# A nanobody against ATP synthase subunit epsilon from Thermosipho

A phenylalanine sits on one of this target's strands, its ring within reach of a binder, with isoleucines, tyrosines and a few charged residues nearby. The target is the epsilon subunit of the F0F1 ATP synthase from Thermosipho, and the binder is a nanobody. Every structure here is predicted, and every verdict on binding is computed from those structures rather than measured.

Target sequence: MRLKIYYPNGLYFDKEVDIVTVRTEVGEMGILKDRAPIIAKLKVDKVIAKKNDEKFEYIVDDGFLHCDGENVIIITEDVKDEINPHEYLGG

Starting nanobody: EVQLVESGGGLVQAGGSLRLFCAASGFPVSEYAVAWLRQAPGKRREWVALIFPTGIPVYADSVKDRFTISRDNAKNTVSLQMNSLKPEDTAIYFCARGHGGEFGLWGQGTQVTVSS

Predicted complex (target, then binder):
């Protein structure tokens, strides 16, 4: 399935992935291919995507997710490169 | 008082074109993300297109290359040009203002019917 992350300055991420894990108002959600169509509000938290052994981590601000079974589209007010929580603990 | 009012819906034959308008009152459309969503009978509401405050548009794959969202700051409107319409585009189309990850302000909707 295809993950696209948009923010006000354009397209931030556009790759084929196997699973996307997001945090919504109602909890953590894993999204796989062929999921029923959904729109969900995202929390300010990590978005994790995996393709085989590759892992992509980003922090998204407020936004929403739209899934149509083949595409996952995240529209967020801001997105940043990974922030590793373990690095903050080393602080 | 803030409002969104949709217009421009109607009946059109498959392959035809239609342009929807969303008129905003009480706030500048340039300061918010504005989206078009649609709901077909018996289906969940789905997102169609969005324009960011920066003017950058985003589209659902089902309408990409057929629909164009645009904004007119002087008229305080957002529009949706719909080309190559299909019967599956039949729905009530809603304009919504996005802020803080929510669509908290909605219009009443405008019906689009595409005949086969």

Numbering runs sequentially along each chain, without an antibody scheme. That phenylalanine is target F64, and binder W47, L50 and F103 all rest against it. All swaps are in the binder, and each design is built on and compared with the template, meaning the best design so far.

## The aromatic residues of CDR2 and CDR3

Q: Binder F52, in CDR2, lies against target Y6, Y7, P8 and I75. Is F52→L expected to enhance or reduce affinity?

A: To reduce it, by a lot. The model no longer places the nanobody with confidence. Leucine is hydrophobic too, but probably cannot cover this patch as a flat ring does.

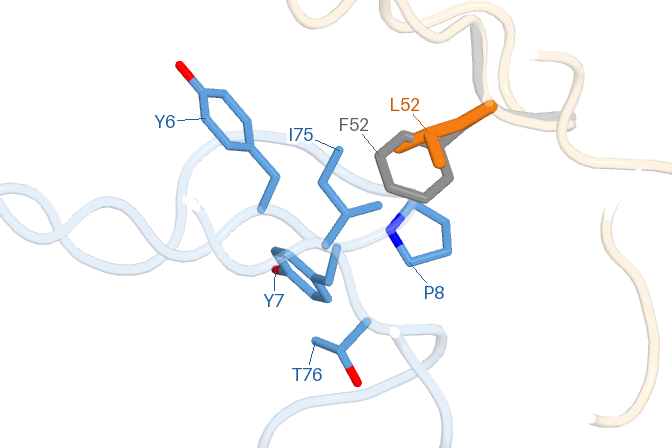
F52→L beside target Y6, Y7, P8 and I75, with the old side chain gray, the new one orange and target residues blue. Here and below, any dashes link polar atoms that lie close in one sampled model; the discussion ignores those that don't recur across predictions.

Q: Now take F52 together with binder F103, the CDR3 ring on target F64. Is F52→R/F103→G predicted to bind better than the template, worse, or the same?

A: Far worse, with no reliable pose. A charge enters a largely nonpolar patch and a ring disappears from another; either could be responsible.

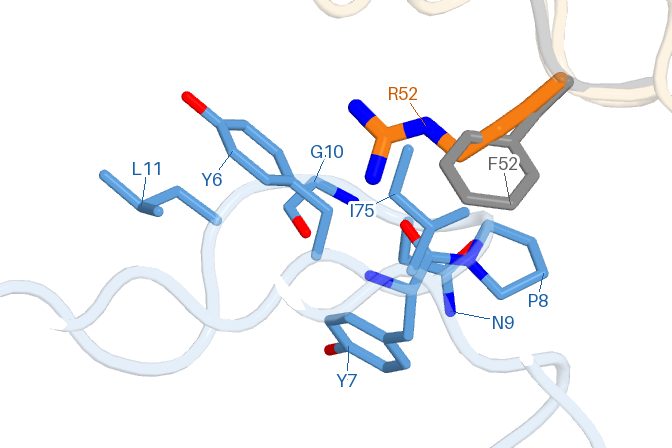
F52→R near target Y6, Y7, P8 and I75.

Q: Binder V34, in CDR1, has no steady contact with the target, while F103 meets target F64. How would predicted binding shift with V34→I/F103→W?

A: It would likely weaken sharply, and the docking becomes uncertain. Tryptophan may be too bulky here, or isoleucine may disturb the nanobody's own packing.

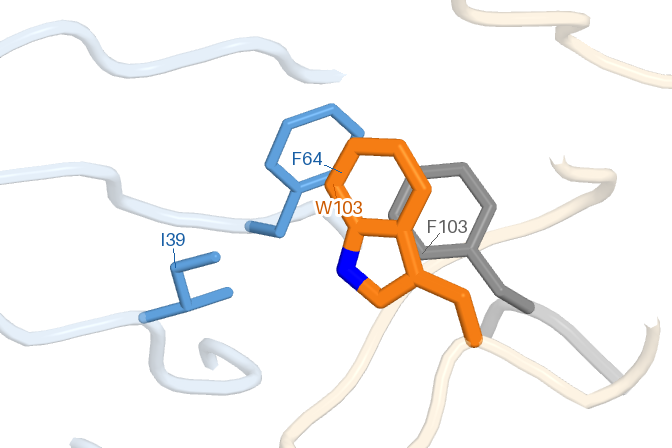
F103→W beside target I39 and F64.

Q: Back to F52, on target Y6, Y7, P8 and I75. In short, what is the expected effect of F52→I?

A: Greatly diminished binding, with no dependable placement. Isoleucine branches close to the backbone and presumably fills the ring's space poorly.

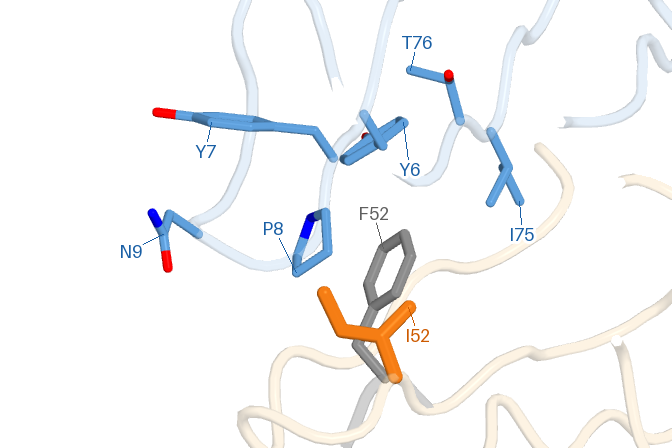
F52→I among target Y6, Y7, P8 and I75.

Q: Binder G100, in CDR3, hydrogen-bonds through its backbone to target K41, and F52 covers the patch around target P8. Is it fair to say F52→G/G100→L outperforms the template?

A: No, it is predicted to underperform badly, and no convincing complex emerges. Losing the whole ring could be enough, so we learn little about leucine at 100.

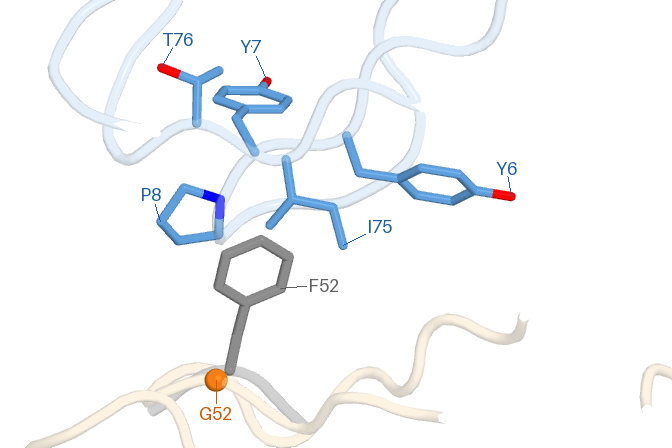
F52→G facing target Y6, Y7, P8 and I75.

## The surroundings of target K41

Q: Binder Y59, in CDR2, grazes target I73, and E102, in CDR3, lies along target K41 and forms a salt bridge with it. Plainly, should Y59→I/E102→M help or harm binding?

A: It is predicted to do great harm, leaving the pose unresolved. Methionine cannot keep the salt bridge, but the lost tyrosine may matter too.

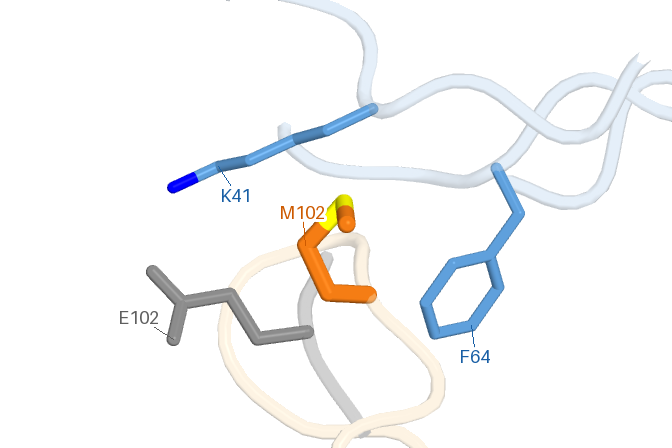
E102→M near target K41 and F64.

Q: In CDR3, binder H99 makes no lasting target contact, and G101 brushes target K41, D62, G63 and F64. Is H99→K/G101→H expected to raise or lower affinity?

A: To lower it steeply; the model finds no trustworthy fit. Glycine so near the surface may leave no room for a ring, though the lysine is not tested alone.

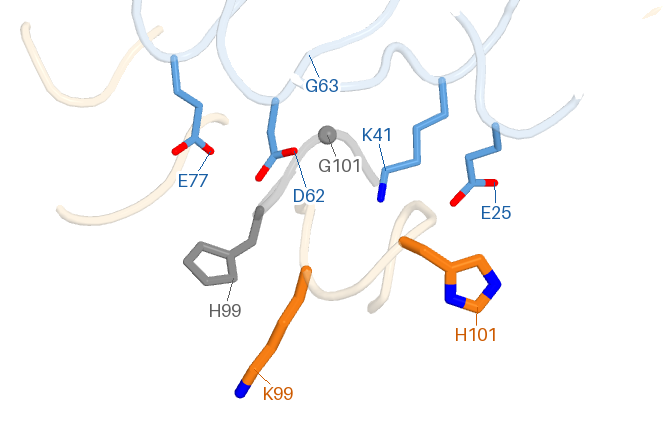
H99→K/G101→H near target E25, K41, D62, G63 and E77.

Q: Take G101 again, with its light touch on the target, and binder G104, which has no steady contact. Is G101→T/G104→D better, worse or the same in predicted binding?

A: Worse, and again the placement is doubtful. Glycines allow backbone turns that other residues resist, so CDR3 may need one or both to hold its shape.

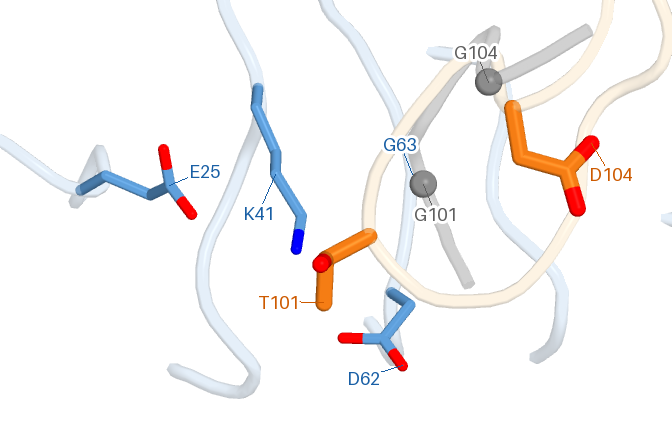
G101→T/G104→D near target E25, K41, D62 and G63.

## The edges at target P8 and K41

Q: Binder I56, in CDR2, leans on target N9 and G10. How would I56→T shift binding in the model?

A: It would probably strengthen. T56 gives up that packing and hydrogen-bonds to the backbone of target P8. A small hydroxyl side chain seems to suit this loop's exposed backbone better than a purely greasy one. The template now carries T56.

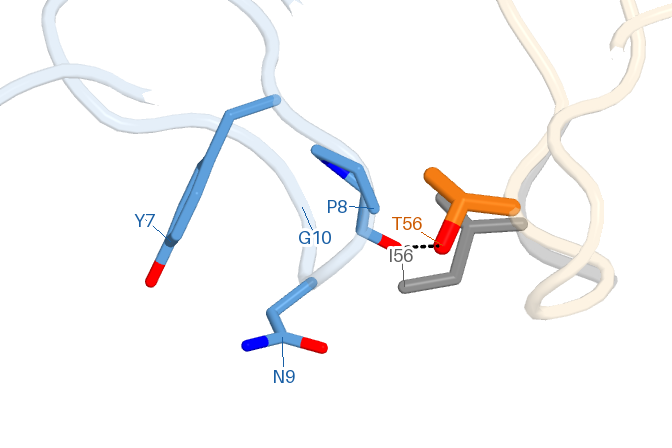
I56→T beside target Y7, P8, N9 and G10.

Q: Binder P57, in CDR2, has no regular target contact, and G100 has its backbone bond to target K41. Briefly, what should we expect from P57→L/G100→S?

A: About no effect on predicted binding. The nanobody adopts a different pose, with L57 skimming target P8 and S100 skimming target E25, V26 and K41. Such light contacts apparently bring no net gain, and neither swap is kept.

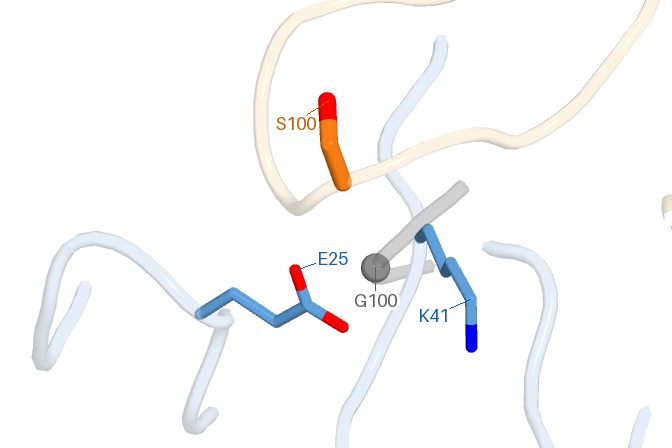
G100→S near target E25 and K41.

Q: Consider binder F52, still on target Y6, Y7, P8 and I75. Does F52→Y outperform the template?

A: No, its predicted binding falls far short, and the model cannot settle on a pose. The only addition is a hydroxyl, which suggests a snug site with no room or partner for it.

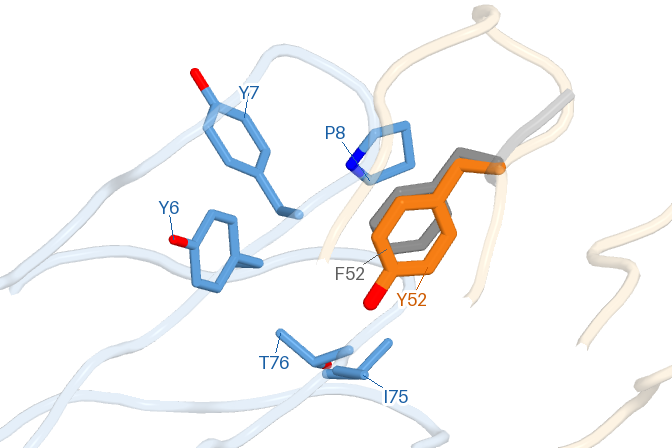
F52→Y against target Y6, Y7, P8 and I75.

Q: Binder E102 pairs its charge with target K41. Is E102→D expected to help or harm binding?

A: Neither, really. D102 keeps both the packing and the salt bridge, although binder G100 loses its backbone bond to that lysine. A flexible lysine can presumably reach either acid. The template keeps E102.

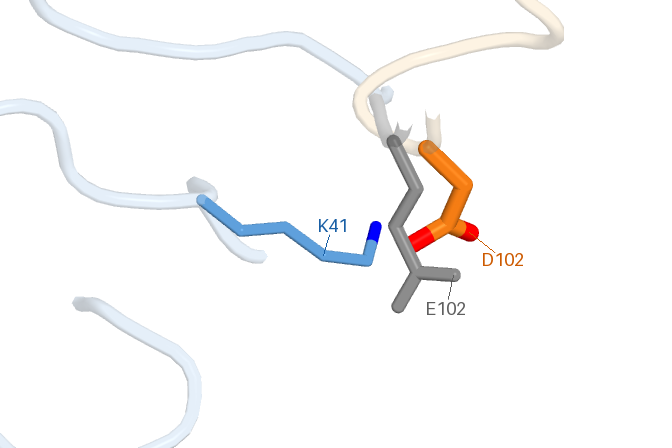
E102→D beside target K41.

Q: Binder T54, in CDR2, rests on target P8 and hydrogen-bonds to its backbone. Should T54→F enhance or reduce predicted affinity?

A: It reduces it heavily, with no credible docking. Phenylalanine has no hydroxyl to offer and probably crowds the loop.

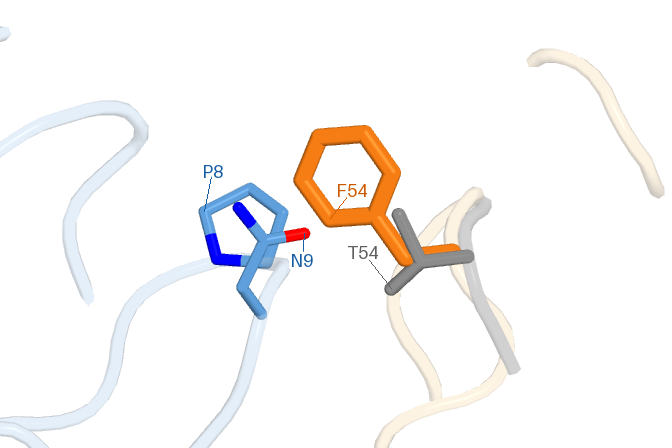
T54→F next to target P8 and N9.

## The tip of CDR3

Q: Binder G100 and E102 both engage target K41, by a backbone hydrogen bond and a salt bridge respectively. Is G100→R/E102→W predicted to be better, worse or the same?

A: Better. Both polar links go, but W102 spreads across target I39, A40, K41 and F64, and R100 lies against target D62. The broad ring probably buries more nonpolar surface, including the lysine's hydrocarbon stem, while arginine brings positive charge near an acid. The gain belongs to the pair, and both enter the template.

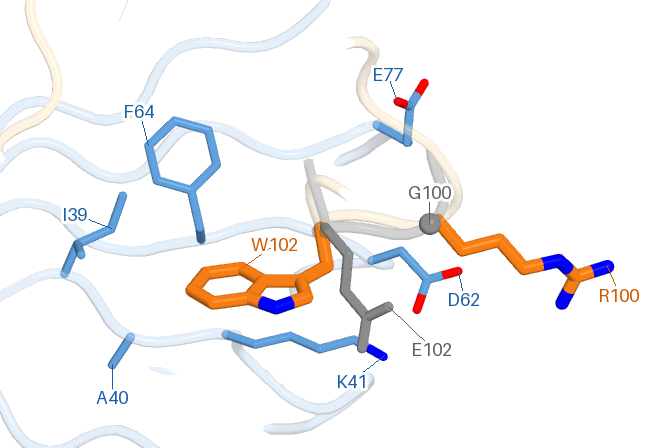
G100→R/E102→W among target I39, A40, K41, D62 and F64.

Q: With binder R100 on target D62, and W102 across target I39, A40, K41 and F64, how would R100→H/W102→I shift binding?

A: It would likely weaken a great deal. H100 packs against and hydrogen-bonds to target D62, and its backbone bonds to target K41 and E77, but I102 reaches only K41. The new hydrogen bonds apparently cannot repay the loss of the tryptophan, the arginine or both.

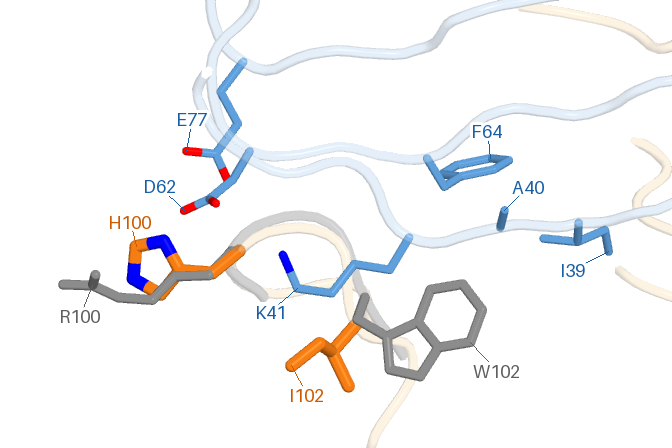
R100→H/W102→I near target I39, A40, K41, D62, F64 and E77.

Q: Now change only binder R100, the residue against target D62. What is the expected effect of R100→S?

A: Much weaker binding. S100 only grazes target K41 and D62. This isolates the arginine: with W102 present, its reach or charge seems to matter greatly, even though serine was tolerated in the earlier design with L57 and E102.

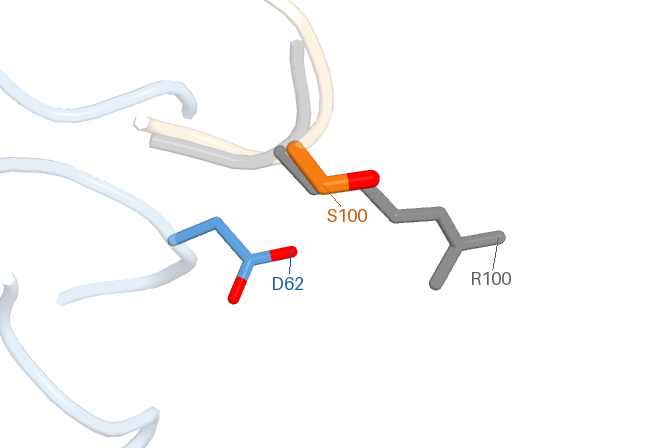
R100→S opposite target D62.

## The surface around target F64 and I75

Q: Binder V29, in CDR1, makes no steady target contact, and L50, in CDR2, sits on target F64 and I75. Can we say V29→I/L50→Y outperforms the template?

A: Yes, in the prediction it does. Y50 meets the same target residues, I29 still has no steady contact, and binder D61 loses its salt bridge to target K4. A ring may cover F64 and I75 more fully, but the contacts alone do not explain the gain, and I29 could act indirectly. Both swaps are carried forward.

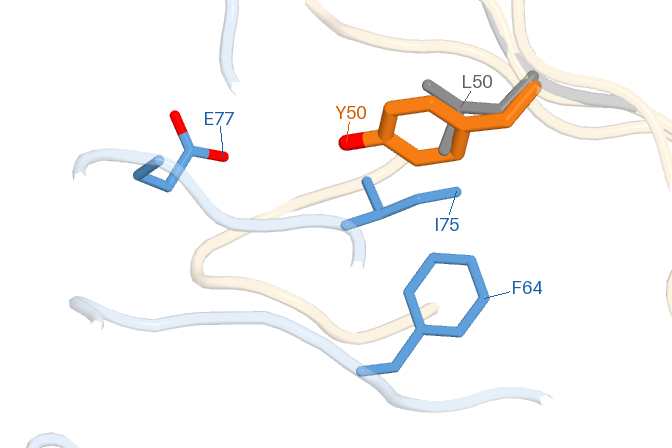
L50→Y beside target F64, I75 and E77.

Q: Binder F103 still rests on target F64. Put simply, would F103→Q help or harm predicted binding?

A: It harms it severely. The pose changes, and Q103 makes only glancing contact with target I39. A polar amide is probably a poor substitute for one ring packed against another.

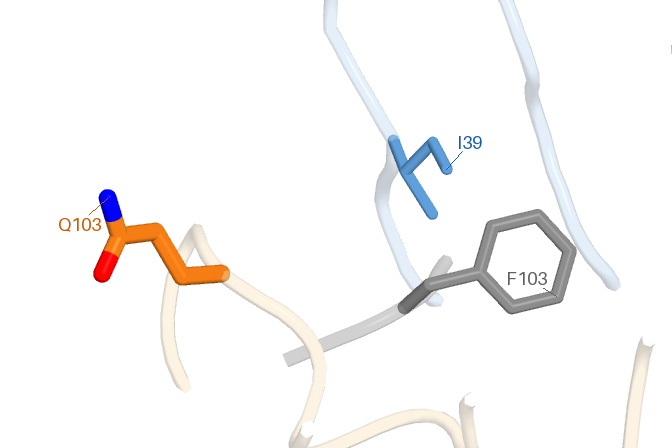
F103→Q near target I39.

Q: In this template, binder F52 retains its contacts with target Y6, Y7, P8 and I75. Is F52→I expected to enhance or reduce affinity here?

A: To reduce it greatly, again without a secure pose. The gains elsewhere do not appear to make up for the missing ring.

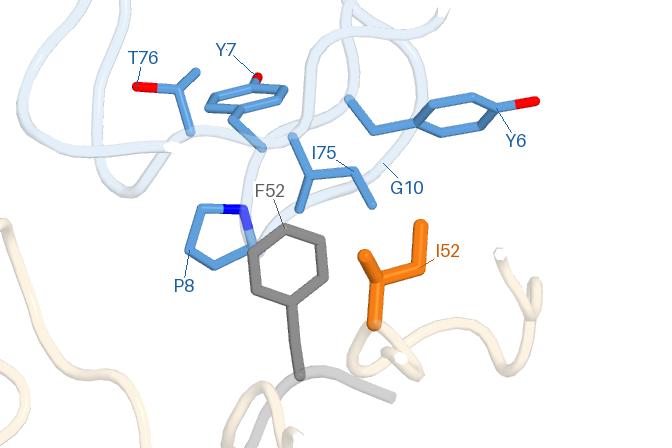
F52→I near target Y6, Y7, P8 and I75.

## The whole interface

The best design carries V29→I/L50→Y/I56→T/G100→R/E102→W. It is predicted to bind far better than the start, and its interface is modelled with confidence.

Final nanobody: EVQLVESGGGLVQAGGSLRLFCAASGFPISEYAVAWLRQAPGKRREWVAYIFPTGTPVYADSVKDRFTISRDNAKNTVSLQMNSLKPEDTAIYFCARGHRGWFGLWGQGTQVTVSS

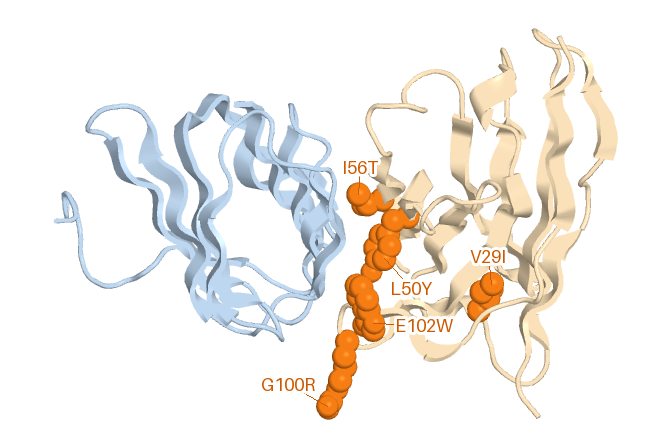
The final complex, with the target pale blue, the binder pale orange and the side chains that differ from the start as orange spheres.

So what does this target want? The predictions favor aromatic cover for its nonpolar strands. Binder W47, Y50, W102 and F103 gather around target F64, while binder F52 and V58 cover target Y6 and I75. Position 52 looks especially strict: leucine, isoleucine and even tyrosine each cost a great deal alone, as does glutamine at 103. W47 and V58 are never swapped, so their value is inferred from contacts only.

At the edges, the predictions favor small hydroxyl side chains at binder 54 and 56, bonding to the backbone of target P8, and a long, positive arginine at 100 beside target D62, paired with tryptophan at 102. The starting salt bridges to target K4 and K41 appear dispensable, since the best design has neither.

The predictions argue against replacing F52 or F103, putting a bulky ring at 54, shortening R100, or giving up broad packing for extra hydrogen bonds. Binder G101 is also best left alone, although it is only ever swapped along with another residue.